Biochemist: The target is a SipL SPOCS domain-containing protein from Erysipelotrichales.

Target sequence: MLINQNELEKLCKYLYPKLFDYKDIVLNNLEIKIDNYIHIKANLNYYNIDTKLKAIARIRVENEIIIDIKGVIKYGIINLDLNKVLKETVKDIPYLVINDESIIIDNEYIKDIKLKDEYVSIELK

Starting nanobody: QVQLQESGGGLVQAGGSLRLSCAVSGIPVSYVPMYWYRQAPGKQRELVAIIKILGTIEYADSAKGRFTISRDNTKNTVYLQMDNLKPEDTAVYYCNAKVFALSYWGQGTQVTVSS

Co-folded model of the target and the binder:
Amino acid sequence: MLINQNELEKLCKYLYPKLFDYKDIVLNNLEIKIDNYIHIKANLNYYNIDTKLKAIARIRVENEIIIDIKGVIKYGIINLDLNKVLKETVKDIPYLVINDESIIIDNEYIKDIKLKDEYVSIELK
Amino acid sequence: QVQLQESGGGLVQAGGSLRLSCAVSGIPVSYVPMYWYRQAPGKQRELVAIIKILGTIEYADSAKGRFTISRDNTKNTVYLQMDNLKPEDTAVYYCNAKVFALSYWGQGTQVTVSS
């Protein structure tokens, strides 16, 4: 199964309101570029404050799916560590564990995930 | 880097007044909603007052008419003026700021209201 950059952007736009349904977030722009990494840039408003997200991620598939991610949320003039925000956001979600560097997801169905230029390749078990 | 420090607690007789202060560093108090909570011994921490980014204020029912939350953006400080204090107001009072999912707390200040 192949997912290109535009499809991944559409998927993220669909999912983010479901993860943040009770928050005053307005997504203005989302840009995803895929090479050996996933590069994420977003412009949004949170409580009417201009907010910018910049992140870089890669995906490893082992017994679990591991997303190594770094990023910064610039909230007005304040920089916040993306991993700390994610850790608190998902702490009660039973299929997700996050540490200082990675998101770890239970893997029942995925054999491999590869990042190629402009797309993600997913192979099922 | 975001730090909150409460002060102004103490012992006061019923009917008296206290003003609590929350000095904030690392973030402008106008950028985030600011909260006062309190926790009496053996009880859950409860919300007392909120001041939102645009200045909208909300109070718990137990605080309405007696407590006033305010902020001073030049001193980067949030206040809780507590008037007509009752023994049931005895608690540790906590200042809280939330930035996205991140929650920052002060150490608390003890308020004791004697009958």

Structural biologist: All structures and binding outcomes here are computed predictions, not measurements.

Biochemist: Numbering sequentially along each chain, does p.Phe100Trp in the binder's CDR3 leave binding intact?

Structural biologist: Yes, predicted binding is essentially untouched. Neither aromatic side chain gives a reliable pose, so contacts can't be compared. The starting design remains the reference, our best so far.

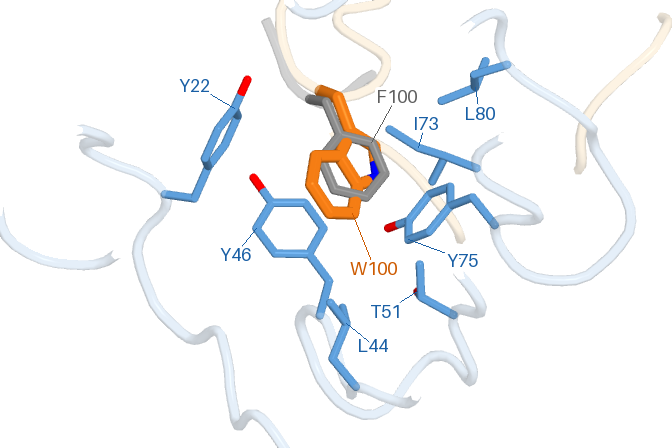
The p.Phe100Trp site near target Tyr46 and Tyr75, with the old side chain gray, the new one orange and target residues blue. Here and below, any dashes link polar atoms that lie close in one sampled model; the description keeps to bonds found in a majority of the models.

Biochemist: How would you classify p.Tyr31Leu + p.Ala101Thr, in CDR1 and CDR3: enhancing, neutral or detrimental?

Structural biologist: Detrimental, by prediction. One mutation removes an aromatic ring and the other adds a branched, polar side chain, but without a settled pose I can't explain the loss.

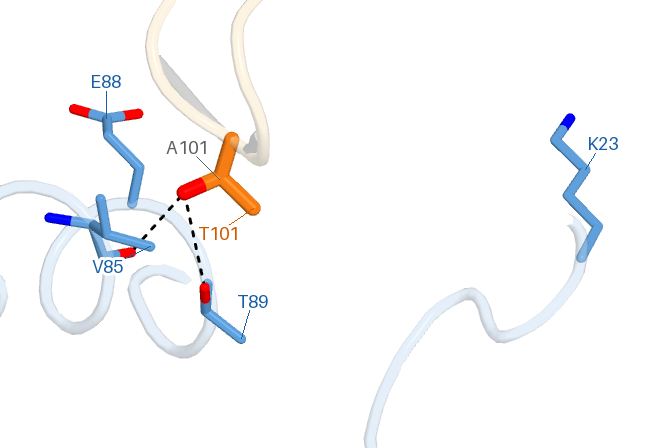
The p.Ala101Thr site with target Val85, Glu88 and Thr89.

Biochemist: Is the p.Tyr31Asn candidate predicted to be the better binder?

Structural biologist: No, predicted worse. A small amide replaces the phenol, so the ring may matter, though both poses are too uncertain to show why.

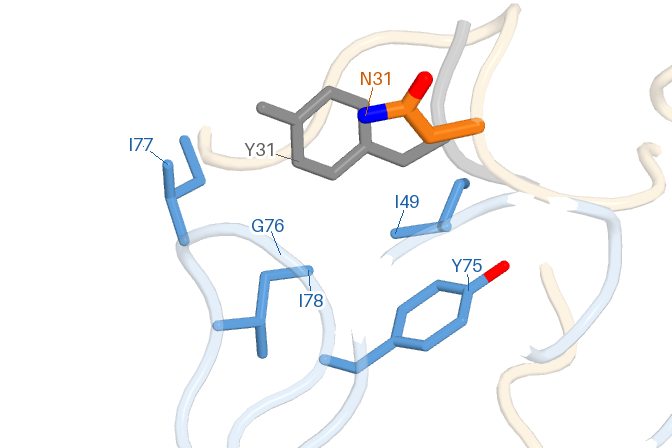
The p.Tyr31Asn site with target Ile49, Tyr75 and Ile77.

Biochemist: Would p.Ile53Val, in CDR2, make a stronger or weaker candidate?

Structural biologist: Stronger, the prediction suggests, and it becomes the reference. A defined pose emerges, with binder Val53 against target Tyr47. With no reliable earlier pose, why trimming a methyl group helps is unclear.

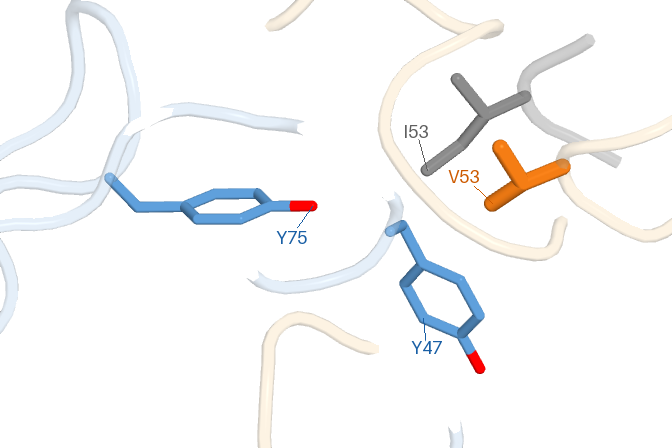
The p.Ile53Val site with target Tyr47 and Tyr75.

Biochemist: Does p.Ala101Tyr preserve binding?

Structural biologist: No, it impairs predicted binding. Binder Ala101 nestles against target Tyr22, Glu88 and Thr89, whereas tyrosine leaves the pose uncertain. The space may be too tight for a ring.

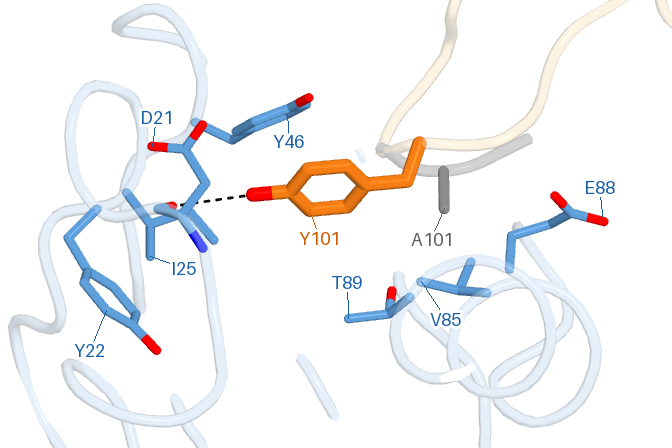
The p.Ala101Tyr site with target Tyr22, Glu88 and Thr89.

Biochemist: Is p.Leu102Asp, in CDR3, enhancing, neutral or detrimental?

Structural biologist: Severely detrimental to predicted affinity. Binder Leu102 lies against target Lys84 and Val85, and with aspartate no clear pose forms. An acid near lysine looks attractive, but leucine probably uses the lysine's hydrocarbon stem and the valine as a nonpolar surface.

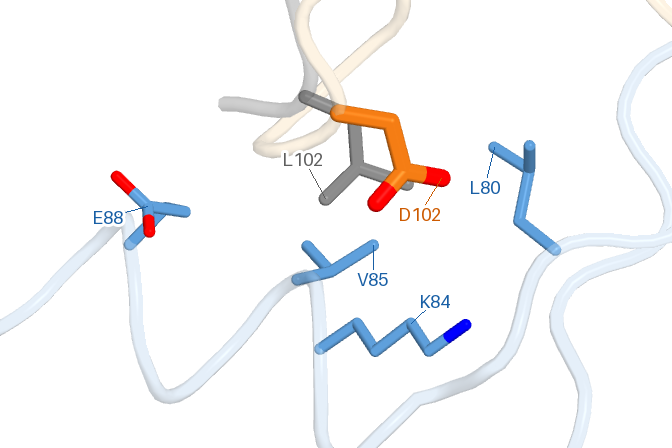
The p.Leu102Asp mutation laid onto the reference pose, beside target Lys84 and Val85.

Biochemist: Is p.Pro33Asn, in CDR1, predicted to bind better?

Structural biologist: Yes, predicted far better, and it joins Val53 in the reference. Proline only touches target Tyr47; asparagine keeps that contact and adds a hydrogen bond, which proline's ring cannot offer. Binder Tyr31 also gains contact with target Gly76 and Ile77, hydrogen-bonding to the latter's backbone, while binder Val99 leaves target Leu80. The benefit plausibly combines polar pairing with a better-seated loop.

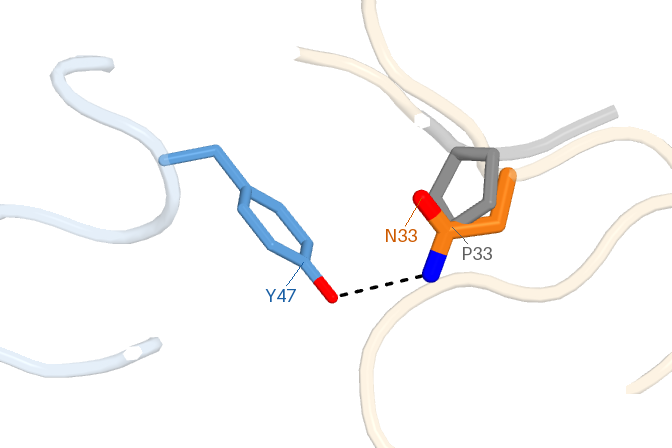
The p.Pro33Asn site with target Tyr47.

Biochemist: Would p.Pro28Ala + p.Phe100Ile be stronger or weaker?

Structural biologist: Much weaker, as modelled. Pro28 in the binder's CDR1 rests on target Ile78. Binder Phe100 sits among target Tyr46, Ile73, Tyr75, Leu80 and Val85, its backbone hydrogen-bonded to Tyr46. The candidate has no dependable pose. Isoleucine may underfill that hydrophobic pocket, or alanine may loosen CDR1; I can't separate the two.

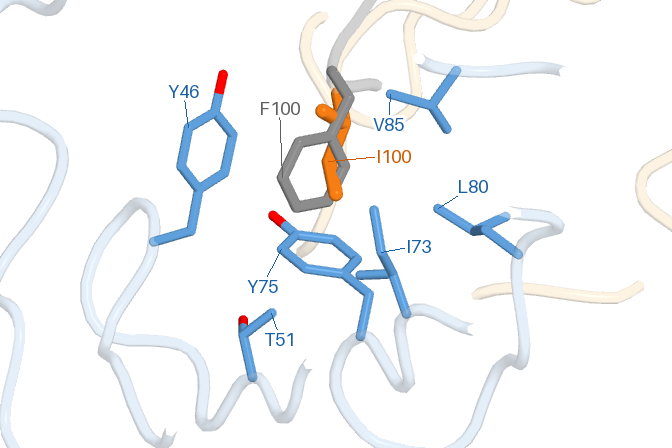
The p.Phe100Ile site with target Tyr46, Tyr75 and Leu80.

Biochemist: Does binding survive p.Pro28Met + p.Tyr31Lys?

Structural biologist: No, it is predicted to suffer greatly. Binder Pro28 meets target Ile78, while binder Tyr31 spreads across target Ile49 and Tyr75 through Ile78. With both replaced, the pose is unresolved. A charge probably suits that largely nonpolar patch poorly, though losing proline's rigidity could contribute.

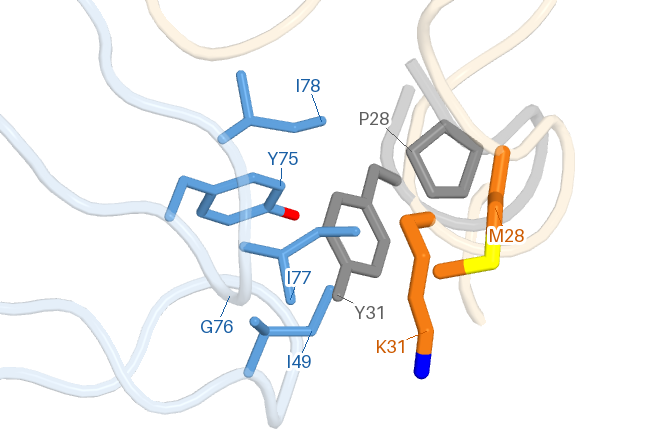
The p.Pro28Met + p.Tyr31Lys sites with target Ile49, Tyr75 and Ile78.

Biochemist: How would you classify p.Leu54Met + p.Leu102Met, in CDR2 and CDR3?

Structural biologist: Strongly detrimental, by prediction. Both methionines keep the leucines' partners: binder Met54 adds target Asn48 to Tyr47, and binder Met102 adds target Glu88 to Lys84 and Val85. However, binder Tyr31 loses its hydrogen bond to target Ile77. That loss, or methionine's flexibility, may outweigh the extra reach.

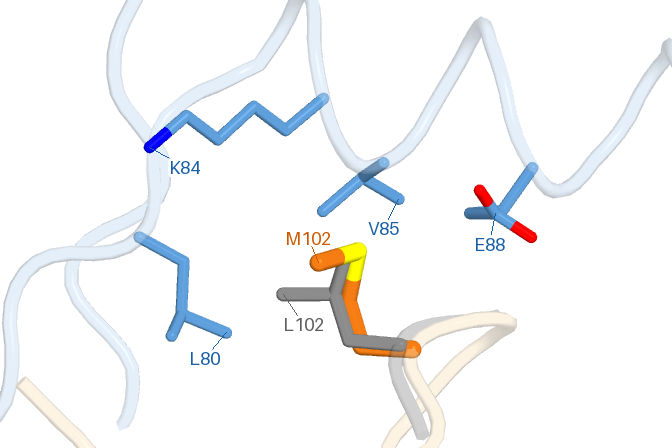
The p.Leu102Met site with target Lys84, Val85 and Glu88.

Biochemist: Is the p.Val32Leu candidate expected to be the better binder?

Structural biologist: No, predicted comparable, so the reference stands. Neither side chain at this CDR1 position consistently touches the target, which probably explains the tolerance.

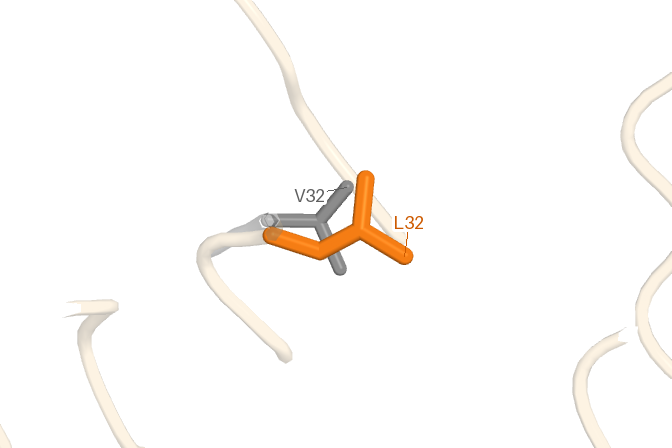
The p.Val32Leu site, with no target residue close enough to draw.

Biochemist: Would p.Tyr31Ala bind more strongly or more weakly?

Structural biologist: More weakly, it seems from the prediction. Alanine keeps the backbone hydrogen bond to target Tyr75 but gives up the ring's packing and the bond to target Ile77. Binder Val99 and Leu102 now reach target Leu80, apparently without compensating.

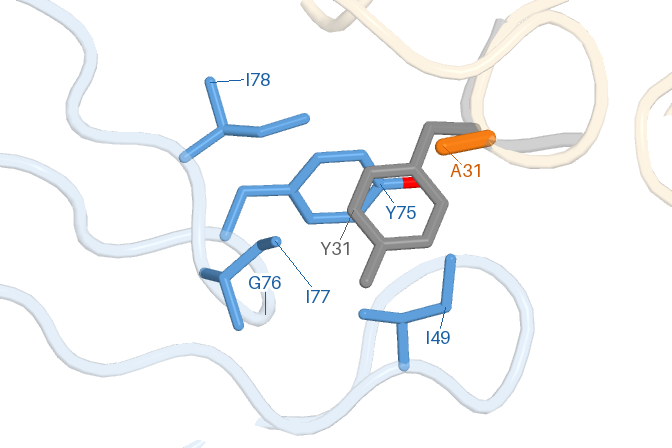
The p.Tyr31Ala site with target Tyr75, Gly76 and Ile77.

Biochemist: Does p.Ile27Leu + p.Leu102Gln leave binding intact?

Structural biologist: No, computed binding falls sharply. Ile27 in the binder's CDR1 contacts target Ile78, and binder Leu102 covers target Lys84 and Val85; the candidate finds no convincing pose. A polar residue at 102 echoes the aspartate result, but the reshaped side chain at 27 may share the blame.

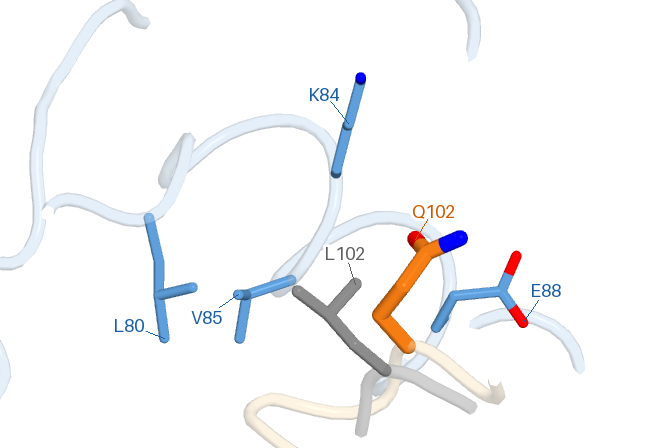
The p.Leu102Gln mutation laid onto the reference pose, beside target Lys84 and Val85.

Biochemist: Enhancing, neutral or detrimental for p.Tyr31Asp + p.Val99Ala?

Structural biologist: Highly detrimental, as modelled. Binder Asp31 keeps target Ile49 and the backbone bond to Tyr75 but loses the rest of tyrosine's patch. Ala99, in CDR3, touches target Tyr75 as valine does. Binder Phe100 loses its backbone bond to target Tyr46, and binder Ala101 leaves target Glu88 and Thr89. Although binder Pro28 gains target Ile77 and binder Leu102 gains target Leu80, the pair seems to disturb both loops.

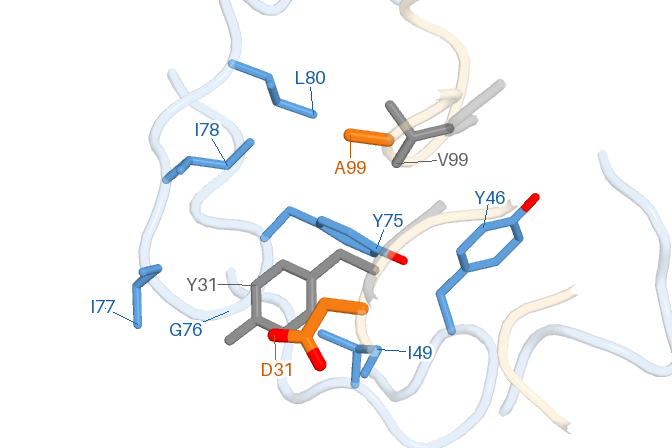
The p.Tyr31Asp + p.Val99Ala sites with target Tyr46, Ile49 and Tyr75.

Biochemist: Is p.Tyr31Trp predicted to give a better binder?

Structural biologist: No, predicted far worse. Tyrosine's fit along target Tyr75 through Ile78 gives way to an uncertain pose. Aromaticity alone seems insufficient: tryptophan is bulkier and lacks the hydroxyl that probably bonds to target Ile77's backbone.

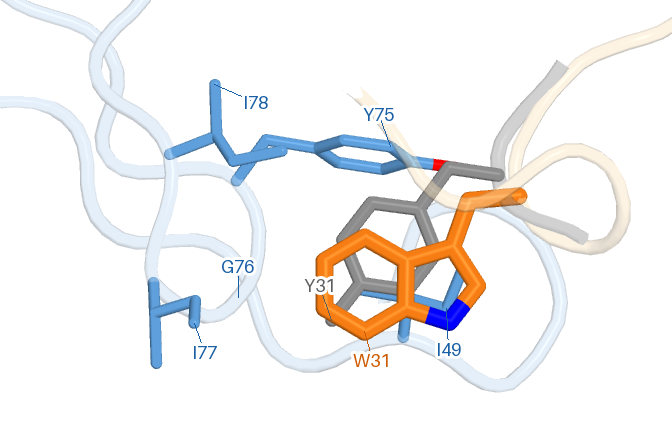
The p.Tyr31Trp site with target Tyr75, Ile77 and Ile78.

Biochemist: Would p.Val53Ile + p.Lys98Arg make a stronger or weaker candidate?

Structural biologist: Stronger, by prediction, and it becomes the reference. Where valine touches only target Tyr47, the restored isoleucine also reaches Tyr46 and Ile49. Neither lysine nor arginine at 98, in CDR3, makes a lasting target contact. Binder Leu54 gains target Asn48, binder Val99 gains target Tyr46, and binder Phe100 trades target Ile73 and Val85 for Ile25. Since valine wins in the starting background, the preference at 53 may depend on its surroundings, or arginine may help indirectly. Neither mutation earns the credit alone.

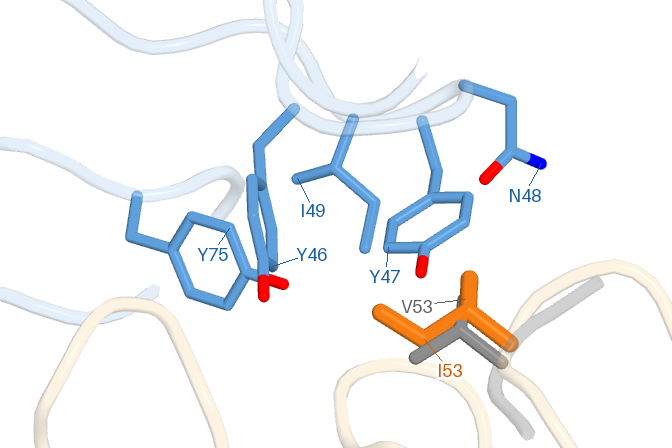
The p.Val53Ile site with target Tyr46, Tyr47 and Ile49.

Biochemist: Which design is best overall?

Structural biologist: That one, predicted to bind far better than the start, with moderate confidence in its interface. Its net change is p.Pro33Asn + p.Lys98Arg.

Final sequence: QVQLQESGGGLVQAGGSLRLSCAVSGIPVSYVNMYWYRQAPGKQRELVAIIKILGTIEYADSAKGRFTISRDNTKNTVYLQMDNLKPEDTAVYYCNARVFALSYWGQGTQVTVSS

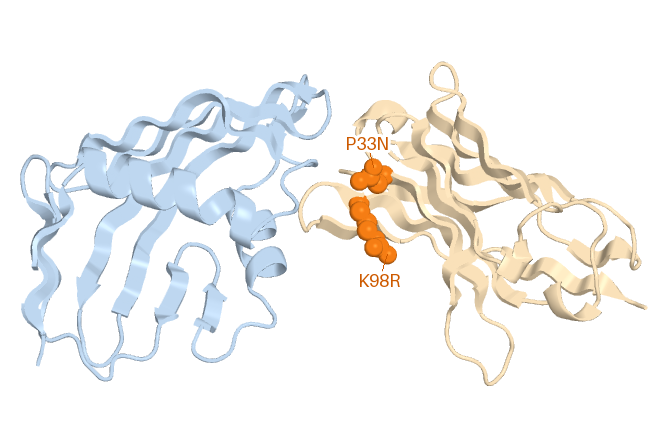
The whole final complex, with the target pale blue, the binder pale orange and side chains that differ from the start as orange spheres.

Biochemist: What does this target want from a binder?

Structural biologist: The predictions favor closely fitted hydrophobic contacts supported by hydrogen bonds. In CDR1, that means tyrosine at 31 along target Tyr75 through Ile78, asparagine at 33 bonding to target Tyr47, and isoleucine at 27 against target Tyr75 and Ile78. In CDR2, branched aliphatic residues at 53 and 54 cover target Tyr46 through Ile49.

In CDR3, they favor an aromatic ring at 100, in the pocket around target Tyr46, Tyr75 and Leu80, flanked by valine at 99, a small residue at 101 and leucine at 102. Support for the choices at 27, 54 and 99 is less direct, since those positions change only in paired mutations. The predictions argue against replacing binder Tyr31, putting a bulky ring at 101 or making 102 polar, and against assuming that more contacts mean a better fit.